The starting design is a 119-residue nanobody (VHH) directed at a PepSY domain-containing protein from Ignavibacteria. The target sequence may be just one domain of that protein.

Target: MTALKTLLLLTFVCCININAQFDIDKIMTIEFSSSSQEIKNLYQNITWEEKSSERGSSLSYYDWLEPNSLRISFSFNTKNEMTIKSITNGKRNETDAKKVFEQIKALAQNKLGKKFEEKSFFGVDLKIWKSDPRFDVLLTTKDDRASLVIAKKGSLPMI

Starting nanobody: QVQLVESGGGLVQAGGSLRLSCGASGTFLILLSMGWYRQASGKQRELVASIGFDGSTKYADSVKGRFTISRDNAKNTVYLQMNSLKPEDTAVYYCKADALTEFGVNDYWGQGTQVTVSS

In silico complex, binder last:
Amino acid sequence: MTALKTLLLLTFVCCININAQFDIDKIMTIEFSSSSQEIKNLYQNITWEEKSSERGSSLSYYDWLEPNSLRISFSFNTKNEMTIKSITNGKRNETDAKKVFEQIKALAQNKLGKKFEEKSFFGVDLKIWKSDPRFDVLLTTKDDRASLVIAKKGSLPMI
Amino acid sequence: QVQLVESGGGLVQAGGSLRLSCGASGTFLILLSMGWYRQASGKQRELVASIGFDGSTKYADSVKGRFTISRDNAKNTVYLQMNSLKPEDTAVYYCKADALTEFGVNDYWGQGTQVTVSS
């Protein structure tokens, strides 16, 4: 009982203190040529969530941007090529989505500047940064989800 | 991940009208485009109309002026208003969507709805 409580506390503290120091620069610098194993090798003490389907695969973990939980994901196509890196609210509810949206908006504008397009589609407002030849960045929120999406150039054909 | 459900197909006489609907549901981050393709018996599937992220539309030449694609942003739904129908419009009509999910950008297809135009 004491050891389990200590383990749960250490796991929580590790997520906040060791693995919860979210670093947008680390995410941005992970190359799209990276394999899932190479990404895992960049981290220690991460509980990875891995999913597969006929559409591709994803590699995800939870992080913190104090006081909010984040979900970080790397998406791979059916040829195992990374096409998407994403940062979303870790808790799926509208209150957390709004709080996380403001935090990731501030980070994106600080990192990428104010030269972005604004568009709306199916009730979703987007900010879009397209100037970097390596990727496009989308910032969006709707309902219970806020998302910052870093897409390999050309992988979002409508943009 | 993403499911598309078409409705509104059926039998109609030449010169008549039909309205197709396609609703998108499932787990996606962004719905990037929706559109309609059709496949007549023994032919390849062809684009009929699409509506993109920016609201831009595309139409096959054979349907321009007769068909109108539109969307309902609140319902993740696209419509195809088909007027002045001709026997050569007879086909299975498929809804297609491009969506960003946790697996990246992929296209998704509905089951299809039959449209039959009698002379």
């Amino acid at each position: 009982m004491t050891a389990l409580k200590t383990l749960l506390l250490l796991t929580f503290v590790c997520c906040i203190n060791i693995n919860a120091q979210f670093d947008i620069d680390k995410i941005m610098t992970i190359e799209f040529s990276s394999s899932s194993q190479e990404i895992k090798n960049l981290y220690q003490n991460i509980t990875w969530e891995e999913k597969s389907s006929e559409r591709g695969s994803s590699l995800s973990y939870y992080d913190w941007l104090e006081p909010n939980s984040l979900r970080i994901s790397f998406s791979f196509n059916t040829k195992n090529e990374m096409t998407i890196k994403s940062i979303t609210n870790g808790k799926r509810n509208e209150t957390d989505a709004k709080k996380v949206f403001e935090q990731i908006k501030a980070l994106a504008q600080n990192k990428l500047g104010k030269k972005f397009e604004e568009k709306s589609f199916f009730g979703v407002d987007l900010k879009i940064w397209k100037s970097d030849p390596r990727f496009d960045v989308l910032l969006t929120t709707k309902d219970d989800r806020a998302s910052l999406v870093i897409a390999k150039k050309g992988s979002l054909p409508m943009i | 991940q993403v499911q598309l459900v078409e409705s509104g197909g059926g039998l109609v006489q030449a010169g008549g009208s039909l309205r197709l609907s396609c609703g998108a549901s499932g787990t996606f981050l962004i719905l990037l485009s929706m559109g309609w393709y059709r496949q007549a018996s023994g032919k390849q599937r062809e684009l009929v109309a699409s509506i993109g992220f920016d609201g831009s539309t595309k139409y096959a030449d054979s349907v321009k002026g007769r068909f109108t694609i539109s969307r309902d942003n609140a319902k993740n739904t696209v419509y195809l208003q088909m007027n002045s129908l001709k026997p050569e419009d007879t086909a299975v009509y498929y809804c297609k969507a491009d969506a960003l999910t946790e697996f990246g950008v992929n296209d998704y297809w509905g089951q299809g709805t039959q449209v039959t135009v009698s002379s």

Residues are numbered sequentially along each chain, not by an antibody scheme. The structures and every gain or loss in binding are computed predictions, with no measurement behind them.

The nanobody lies across the target's strands and neighbouring loops. CDR1 reaches the target's Arg145, Leu138, Thr140, Phe122 and Met158, while CDR2 and the framework residues Arg71 and Asn73 gather around the target's Phe121 and Phe122. CDR3 runs along the target's stretch from Lys51 to Ser57 and also meets its Ile84, Val149 and Leu156. All mutations below are in the nanobody, and each variant is built on the running best, initially the starting design.

## Variant 1: p.Gly52Ala

Gly52 in CDR2 only grazes the target's Phe121. With alanine there, the variant ties with the running best in silico. The contact stays marginal, although the binder's Asn73 gains a backbone-to-backbone hydrogen bond with the target's Gly123. A methyl group seems to fit without adding much, and the mutation is not kept.

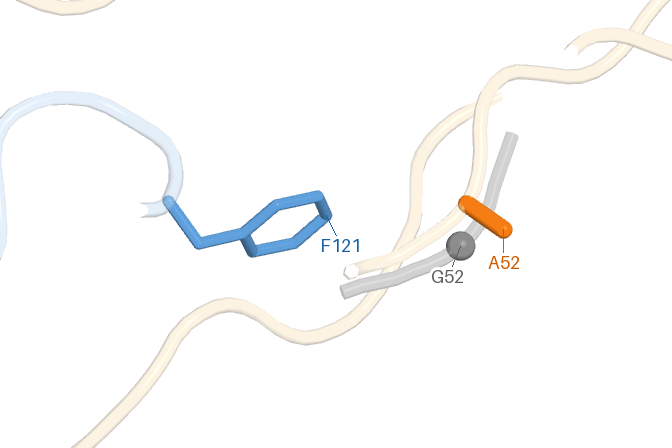
Close-up of p.Gly52Ala near the target's Phe121, with the old residue in gray, the new one in orange and target residues in blue. In every panel, a dashed line is a polar contact in that particular model; the text goes by what most predictions agree on, which may be fewer bonds.

## Variant 2: p.Asp107Gln

Asp107 in CDR3 hydrogen-bonds to the target's Arg55 through its backbone. Glutamine makes no appreciable difference in silico and is not carried forward. The same bond persists, probably because a main-chain interaction depends little on the side chain.

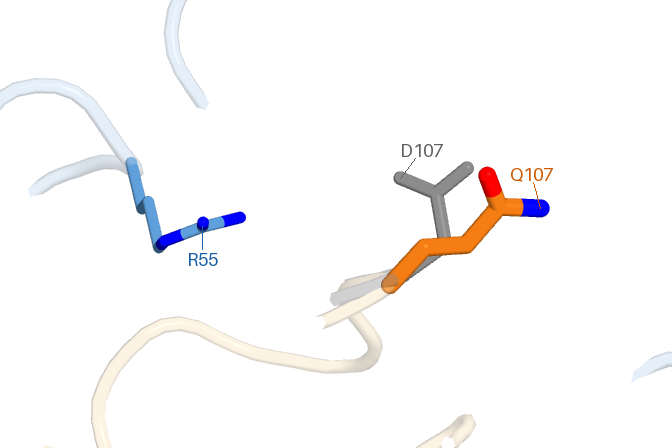
Close-up of p.Asp107Gln with the target's Arg55.

## Variant 3: p.Leu100Phe

Leu100 in CDR3 rests against the target's Ile84 and Val149. The phenylalanine variant comes out level in silico, so leucine stays. The ring keeps both partners and reaches the target's Leu156, while the binder's Ile30 picks up the target's Val124. Either hydrophobic side chain apparently serves here, and extra contacts need not bring an advantage.

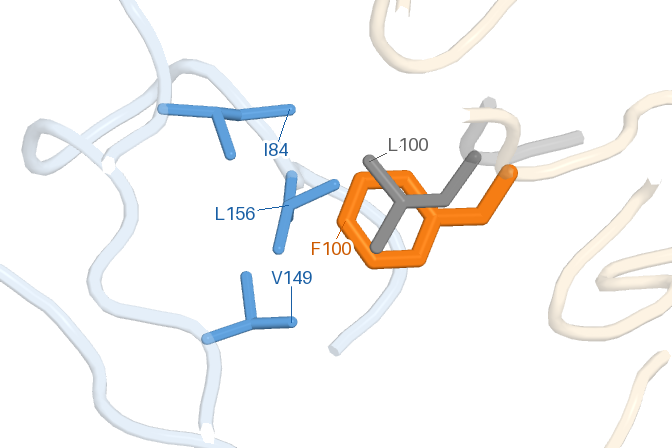
Close-up of p.Leu100Phe with the target's Ile84, Val149 and Leu156.

## Variant 4: p.Ser33Arg+p.Asp98Glu

Ser33 in CDR1 brushes the target's Phe121 and Met158, and Asp98 in CDR3 lies against that same methionine. In silico, the pair performs much like the running best and is set aside. Arg33 now leans on Met158 while Glu98 largely withdraws, so one contact may simply replace the other. The binder's Phe53 also loses the target's Ile128, and its Arg71 loses the target's Phe121.

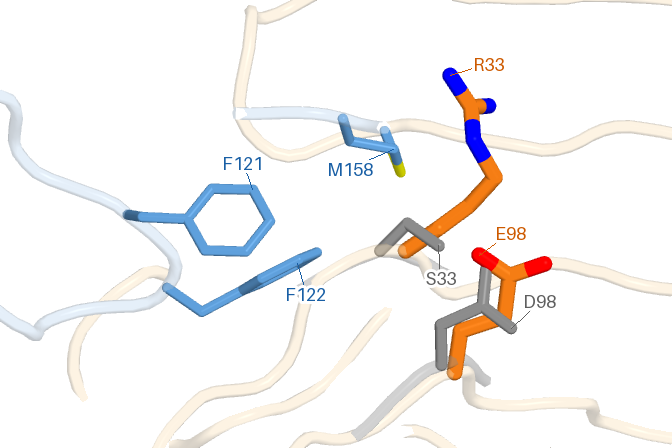
Close-up of p.Ser33Arg+p.Asp98Glu with the target's Phe121, Phe122 and Met158.

## Variant 5: p.Leu29Phe+p.Gly52Ala

Leu29 in CDR1 sits against the target's Arg145, and Gly52 is at the edge of the target's Phe121. This variant outperforms the running best in silico, and both mutations are carried forward.

Phe29 lies over the target's Ser86, Ser147 and Val149, whereas Ala52 has no consistent partner. The backbone of the binder's Asn73 gains a hydrogen bond to the target's Lys142, though Leu100 and Phe53 give up some packing. Since p.Gly52Ala alone was neutral, the phenylalanine is the likelier cause: small side chains on a strand surface can leave room for a flat ring.

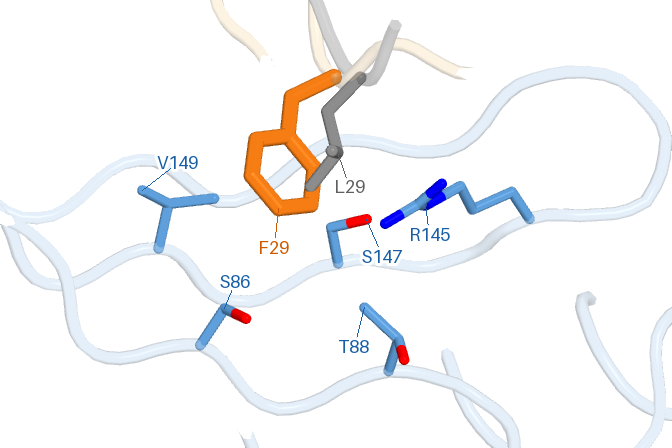
Close-up of p.Leu29Phe with the target's Ser86, Thr88, Arg145, Ser147 and Val149.

## Variant 6: p.Met34Leu+p.Phe103His

Met34 in CDR1 contacts the target's Phe122, and Phe103 in CDR3 covers the target's Arg55, Gly56 and Ser57. Together, the mutations underperform in silico and are dropped.

Leu34 retains its partner, but His103 no longer reaches Gly56. The binder's Glu102 loses its salt bridge to the target's Lys51 and its hydrogen bond to the target's Ser58, and the new Asn73 bond disappears too. A smaller, more polar ring may seat CDR3 less well, but the two mutations cannot be separated here.

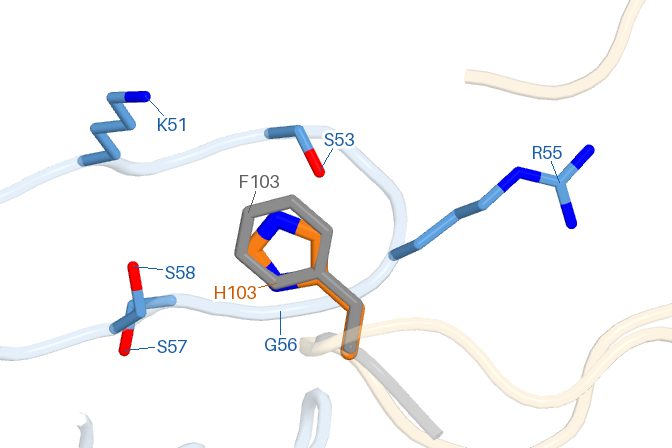
Close-up of p.Phe103His with the target's Lys51, Ser53 and Arg55 through Ser58.

## Variant 7: p.Phe103Ser

This time Phe103, over the target's Arg55, Gly56 and Ser57, changes alone. The variant underperforms by a wide margin in silico, and phenylalanine stays. Ser103 makes only glancing contact with Arg55. The binder's Phe29 also comes off the target's Ser147 and Val149, despite some new packing elsewhere. The large ring probably anchors CDR3, since it can lie close to the backbone at a glycine in a way serine cannot.

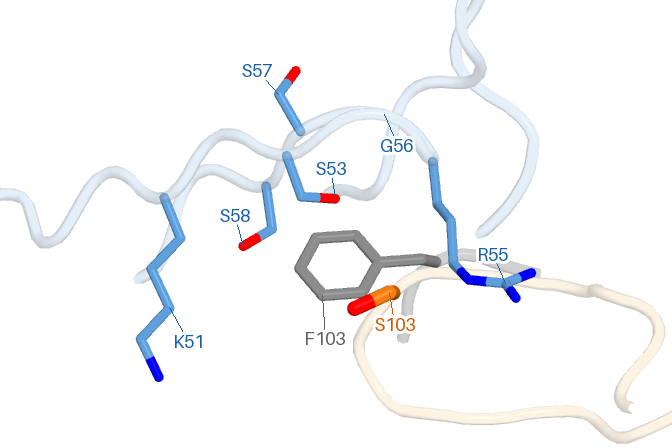
Close-up of p.Phe103Ser with the target's Lys51, Ser53 and Arg55 through Ser58.

## Variant 8: p.Thr101Pro

Thr101 in CDR3 has only a faint contact with the target's Ile84. Proline here badly underperforms the running best in silico and is discarded. It finds no stable partner, and the nanobody settles differently on the target. The binder's Phe28 meets the target's Lys142 and Arg145, while Phe29 leaves Ser147 and Val149 and Leu32 leaves Ile159. Proline restricts the backbone and lacks an amide hydrogen, so it may distort the loop.

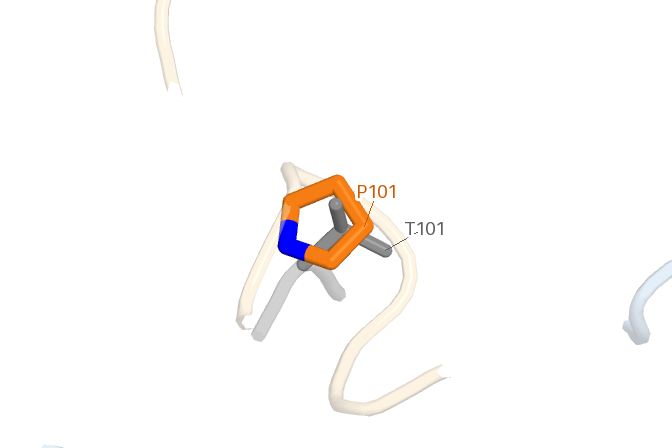
Close-up of p.Thr101Pro, with no target residue near enough to be drawn.

## Variant 9: p.Ala52Trp

Ala52 has no regular contact with the target. Tryptophan neither outperforms nor underperforms it in silico, so alanine remains. The indole does reach the target's Met158, but the position looks permissive, with both small and bulky residues accommodated to little effect.

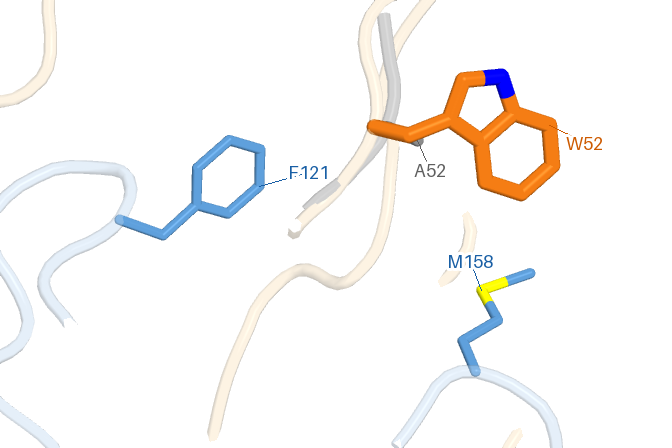
Close-up of p.Ala52Trp with the target's Phe121 and Met158.

## Variant 10: p.Phe53Ile

In the running best, Phe53 in CDR2 leans only on the target's Phe121. The isoleucine variant outperforms it in silico and becomes the running best.

Ile53 keeps Phe121 and adds the target's Leu126, Met158 and Ile159. The binder's Ile30, Leu100 and Val105 gain contacts with the target's Val124, Ile84 and Leu156 respectively, while the Asn73 bond to Lys142 is lost. A compact, branched side chain probably fits this hydrophobic cluster better than a ring, letting the other loops settle too.

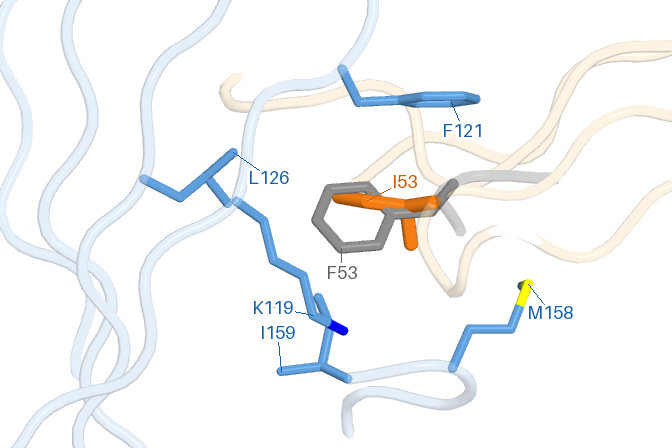
Close-up of p.Phe53Ile with the target's Lys119, Phe121, Leu126, Met158 and Ile159.

## Variant 11: p.Thr101Asn

Thr101 still just skims the target's Ile84. With asparagine, performance in silico is essentially unchanged, and threonine is retained. Asn101 has no lasting target contact. That suggests proline's problem was its effect on the backbone, rather than the loss of threonine.

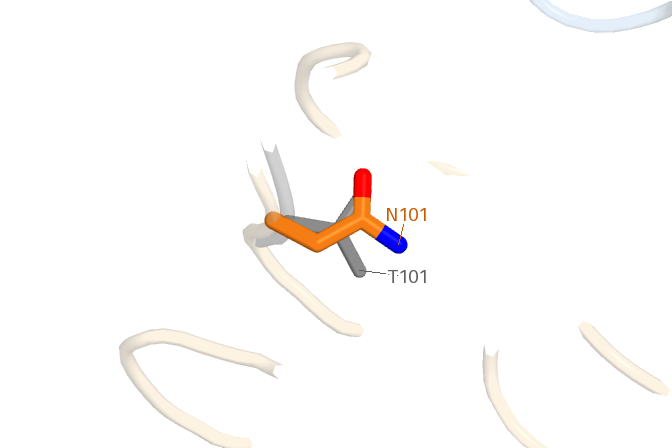
Close-up of p.Thr101Asn, with no target residue within drawing range.

## Variant 12: p.Leu32Phe+p.Asp54Met

Leu32 in CDR1 nestles against the target's Met158 and Ile159, while Asp54 in CDR2 lightly touches the target's Lys119 and Met158. The combination underperforms in silico and goes no further.

Phe32 moves over to the target's Leu156 and Pro157, and Met54 lies along Lys119. The binder's Ile30, Leu31 and Ile53 lose the target's Val124, Phe121 and Ile159 respectively. The ring may be too bulky for leucine's place, but removing a negative charge near a lysine could also contribute.

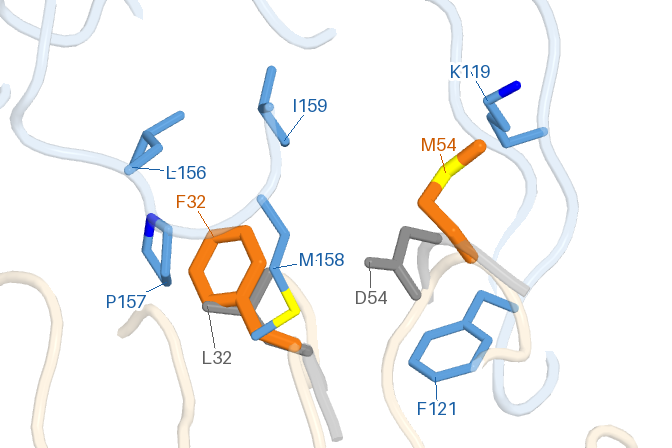
Close-up of p.Leu32Phe+p.Asp54Met with the target's Lys119, Phe121 and Leu156 through Ile159.

## Variant 13: p.Gly104Glu

Gly104 in CDR3 sits at the fringe of the target's Ile84. In silico, the glutamate variant underperforms severely, so glycine stays. Glu104 contacts the target's Asn77 and the binder's Asn73 gains a backbone bond to the target's Gly123, but neighbouring Phe103 loses the target's Ser53. These modest changes hardly explain so large a drop. The loop may need glycine's flexibility or small size.

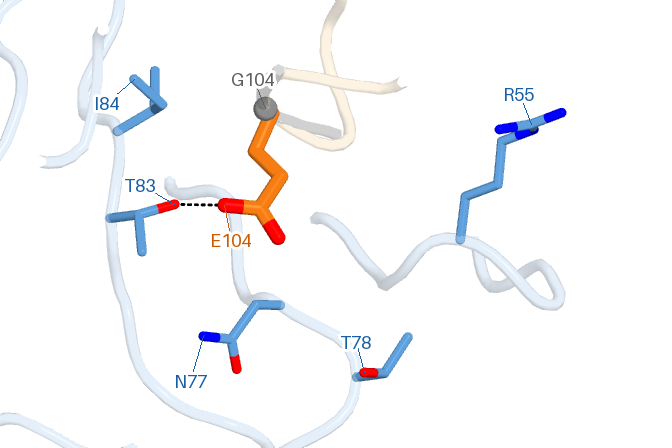
Close-up of p.Gly104Glu with the target's Arg55, Asn77, Thr78, Thr83 and Ile84.

## Variant 14: p.Val105Ile

Val105 in CDR3 fits against the target's Leu156 and Pro157. Isoleucine underperforms it in silico and is not adopted. Ile105 keeps Leu156 but loses Pro157, which suggests that even one extra carbon spoils a close fit against this loop.

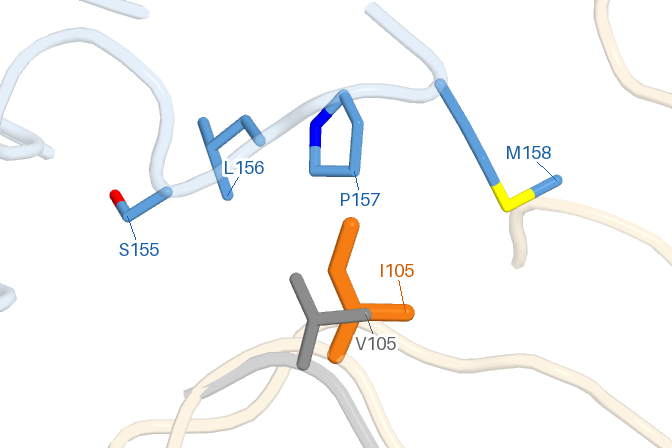
Close-up of p.Val105Ile with the target's Ser155 through Met158.

## Variant 15: p.Leu32Gly+p.Glu102Asn

Leu32 contacts the target's Met158 and Ile159. Glu102 in CDR3 forms salt bridges with the target's Lys51 and Arg71, touches and hydrogen-bonds to its Ser58, and makes a backbone hydrogen bond to its Ser75. The double mutant heavily underperforms the running best in silico and is dropped.

Gly32 only skirts the target's Phe122 and Met158, and Asn102 keeps just the backbone bond. The binder's Ile30 and Leu31 lose packing as well, although Val105 gains the target's Met158. Losing hydrophobic bulk and losing a complementary charge are both plausible causes, and their shares are unknown.

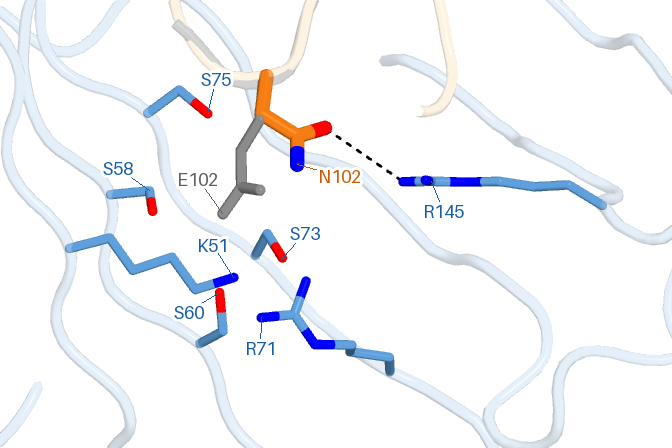
Close-up of p.Glu102Asn with the target's Lys51, Ser58, Arg71 and Ser75 among the surrounding residues.

## Variant 16: p.Ile30Phe

Ile30 in CDR1 lies on the target's Val124, Leu126 and Thr140. Changing it to phenylalanine gives a variant that outperforms in silico and takes over as the running best. Phe30 holds those partners and extends to the target's Leu138. Fuller coverage of this mostly hydrophobic strand surface seems to outweigh the contacts that the binder's Leu32 and Val105 lose with the target's Ile159 and Leu156.

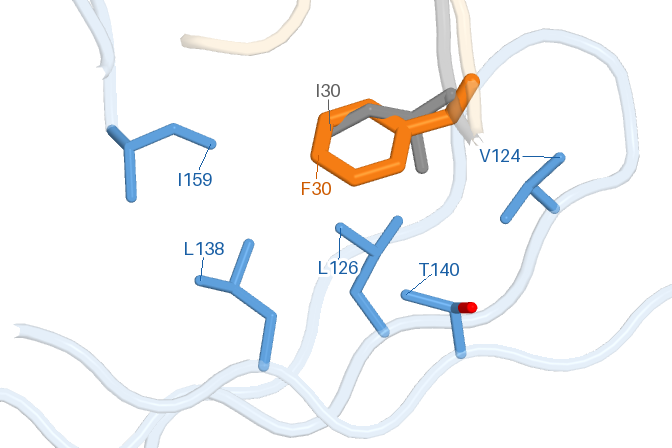
Close-up of p.Ile30Phe with the target's Val124, Leu126, Leu138, Thr140 and Ile159.

## Variant 17: p.Leu32Ser

Leu32 now rests on the target's Pro157 and Met158. The serine variant underperforms in silico, so leucine is kept. Ser32 touches only Met158, and the binder's Phe30, Ser33 and Ile51 lose the target's Thr140, Met158 and Phe121 respectively. With position 32 changed alone, leucine itself appears to matter, probably by filling space against the target loop and supporting its neighbours.

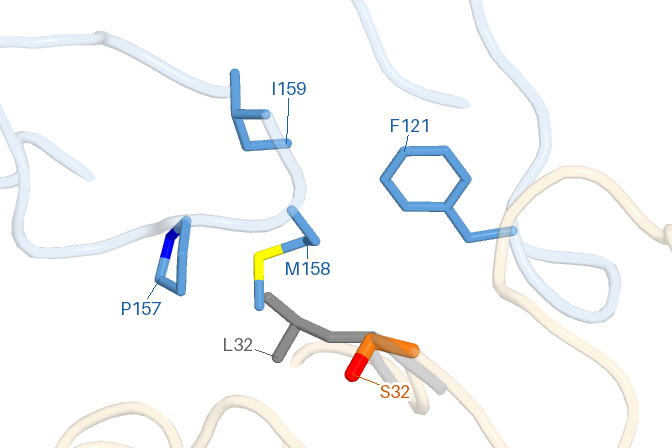
Close-up of p.Leu32Ser with the target's Phe121, Pro157, Met158 and Ile159.

## The overall best design

Variant 16 is the overall best, carrying p.Leu29Phe+p.Ile30Phe+p.Gly52Ala+p.Phe53Ile. It outperforms the starting design by a large margin in silico, and its interface is predicted with confidence.

Final nanobody: QVQLVESGGGLVQAGGSLRLSCGASGTFFFLLSMGWYRQASGKQRELVASIAIDGSTKYADSVKGRFTISRDNAKNTVYLQMNSLKPEDTAVYYCKADALTEFGVNDYWGQGTQVTVSS

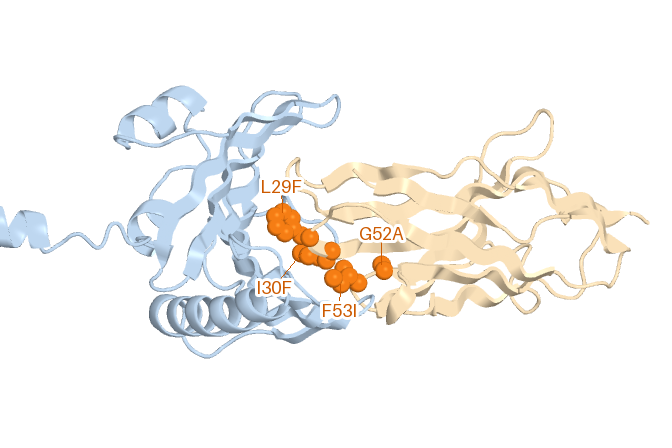
The whole final complex, with the target in pale blue, the nanobody in pale orange and the side chains that differ from the start as orange spheres.

## What this target wants

The predictions favor hydrophobic side chains sized to each patch. On the target's strands, that means phenylalanine at binder position 29, over Ser86, Arg145, Ser147 and Val149, and at position 30, over Val124, Leu126, Leu138 and Thr140. Against the target's loop from Leu156 to Ile159, they favor aliphatic residues: Leu32, Ile53 and Val105. The binder's Leu31, Met34, Ile51, Arg71 and Asn73 surround the target's Phe121 and Phe122, though none was tested alone.

In CDR3, the predictions favor keeping the Phe103 ring over the target's Lys51 to Ser57 stretch, with glycine beside it at 104. An acidic residue at 102 complements the target's Lys51 and Arg71, although its contribution was never isolated. Binder positions 52, 100 and 107 tolerate the substitutions tried, without a predicted gain.

The changes predicted to be most damaging on their own are proline at 101, serine at 103 and glutamate at 104. The models also argue against a small polar residue at 32 or extra bulk at 105.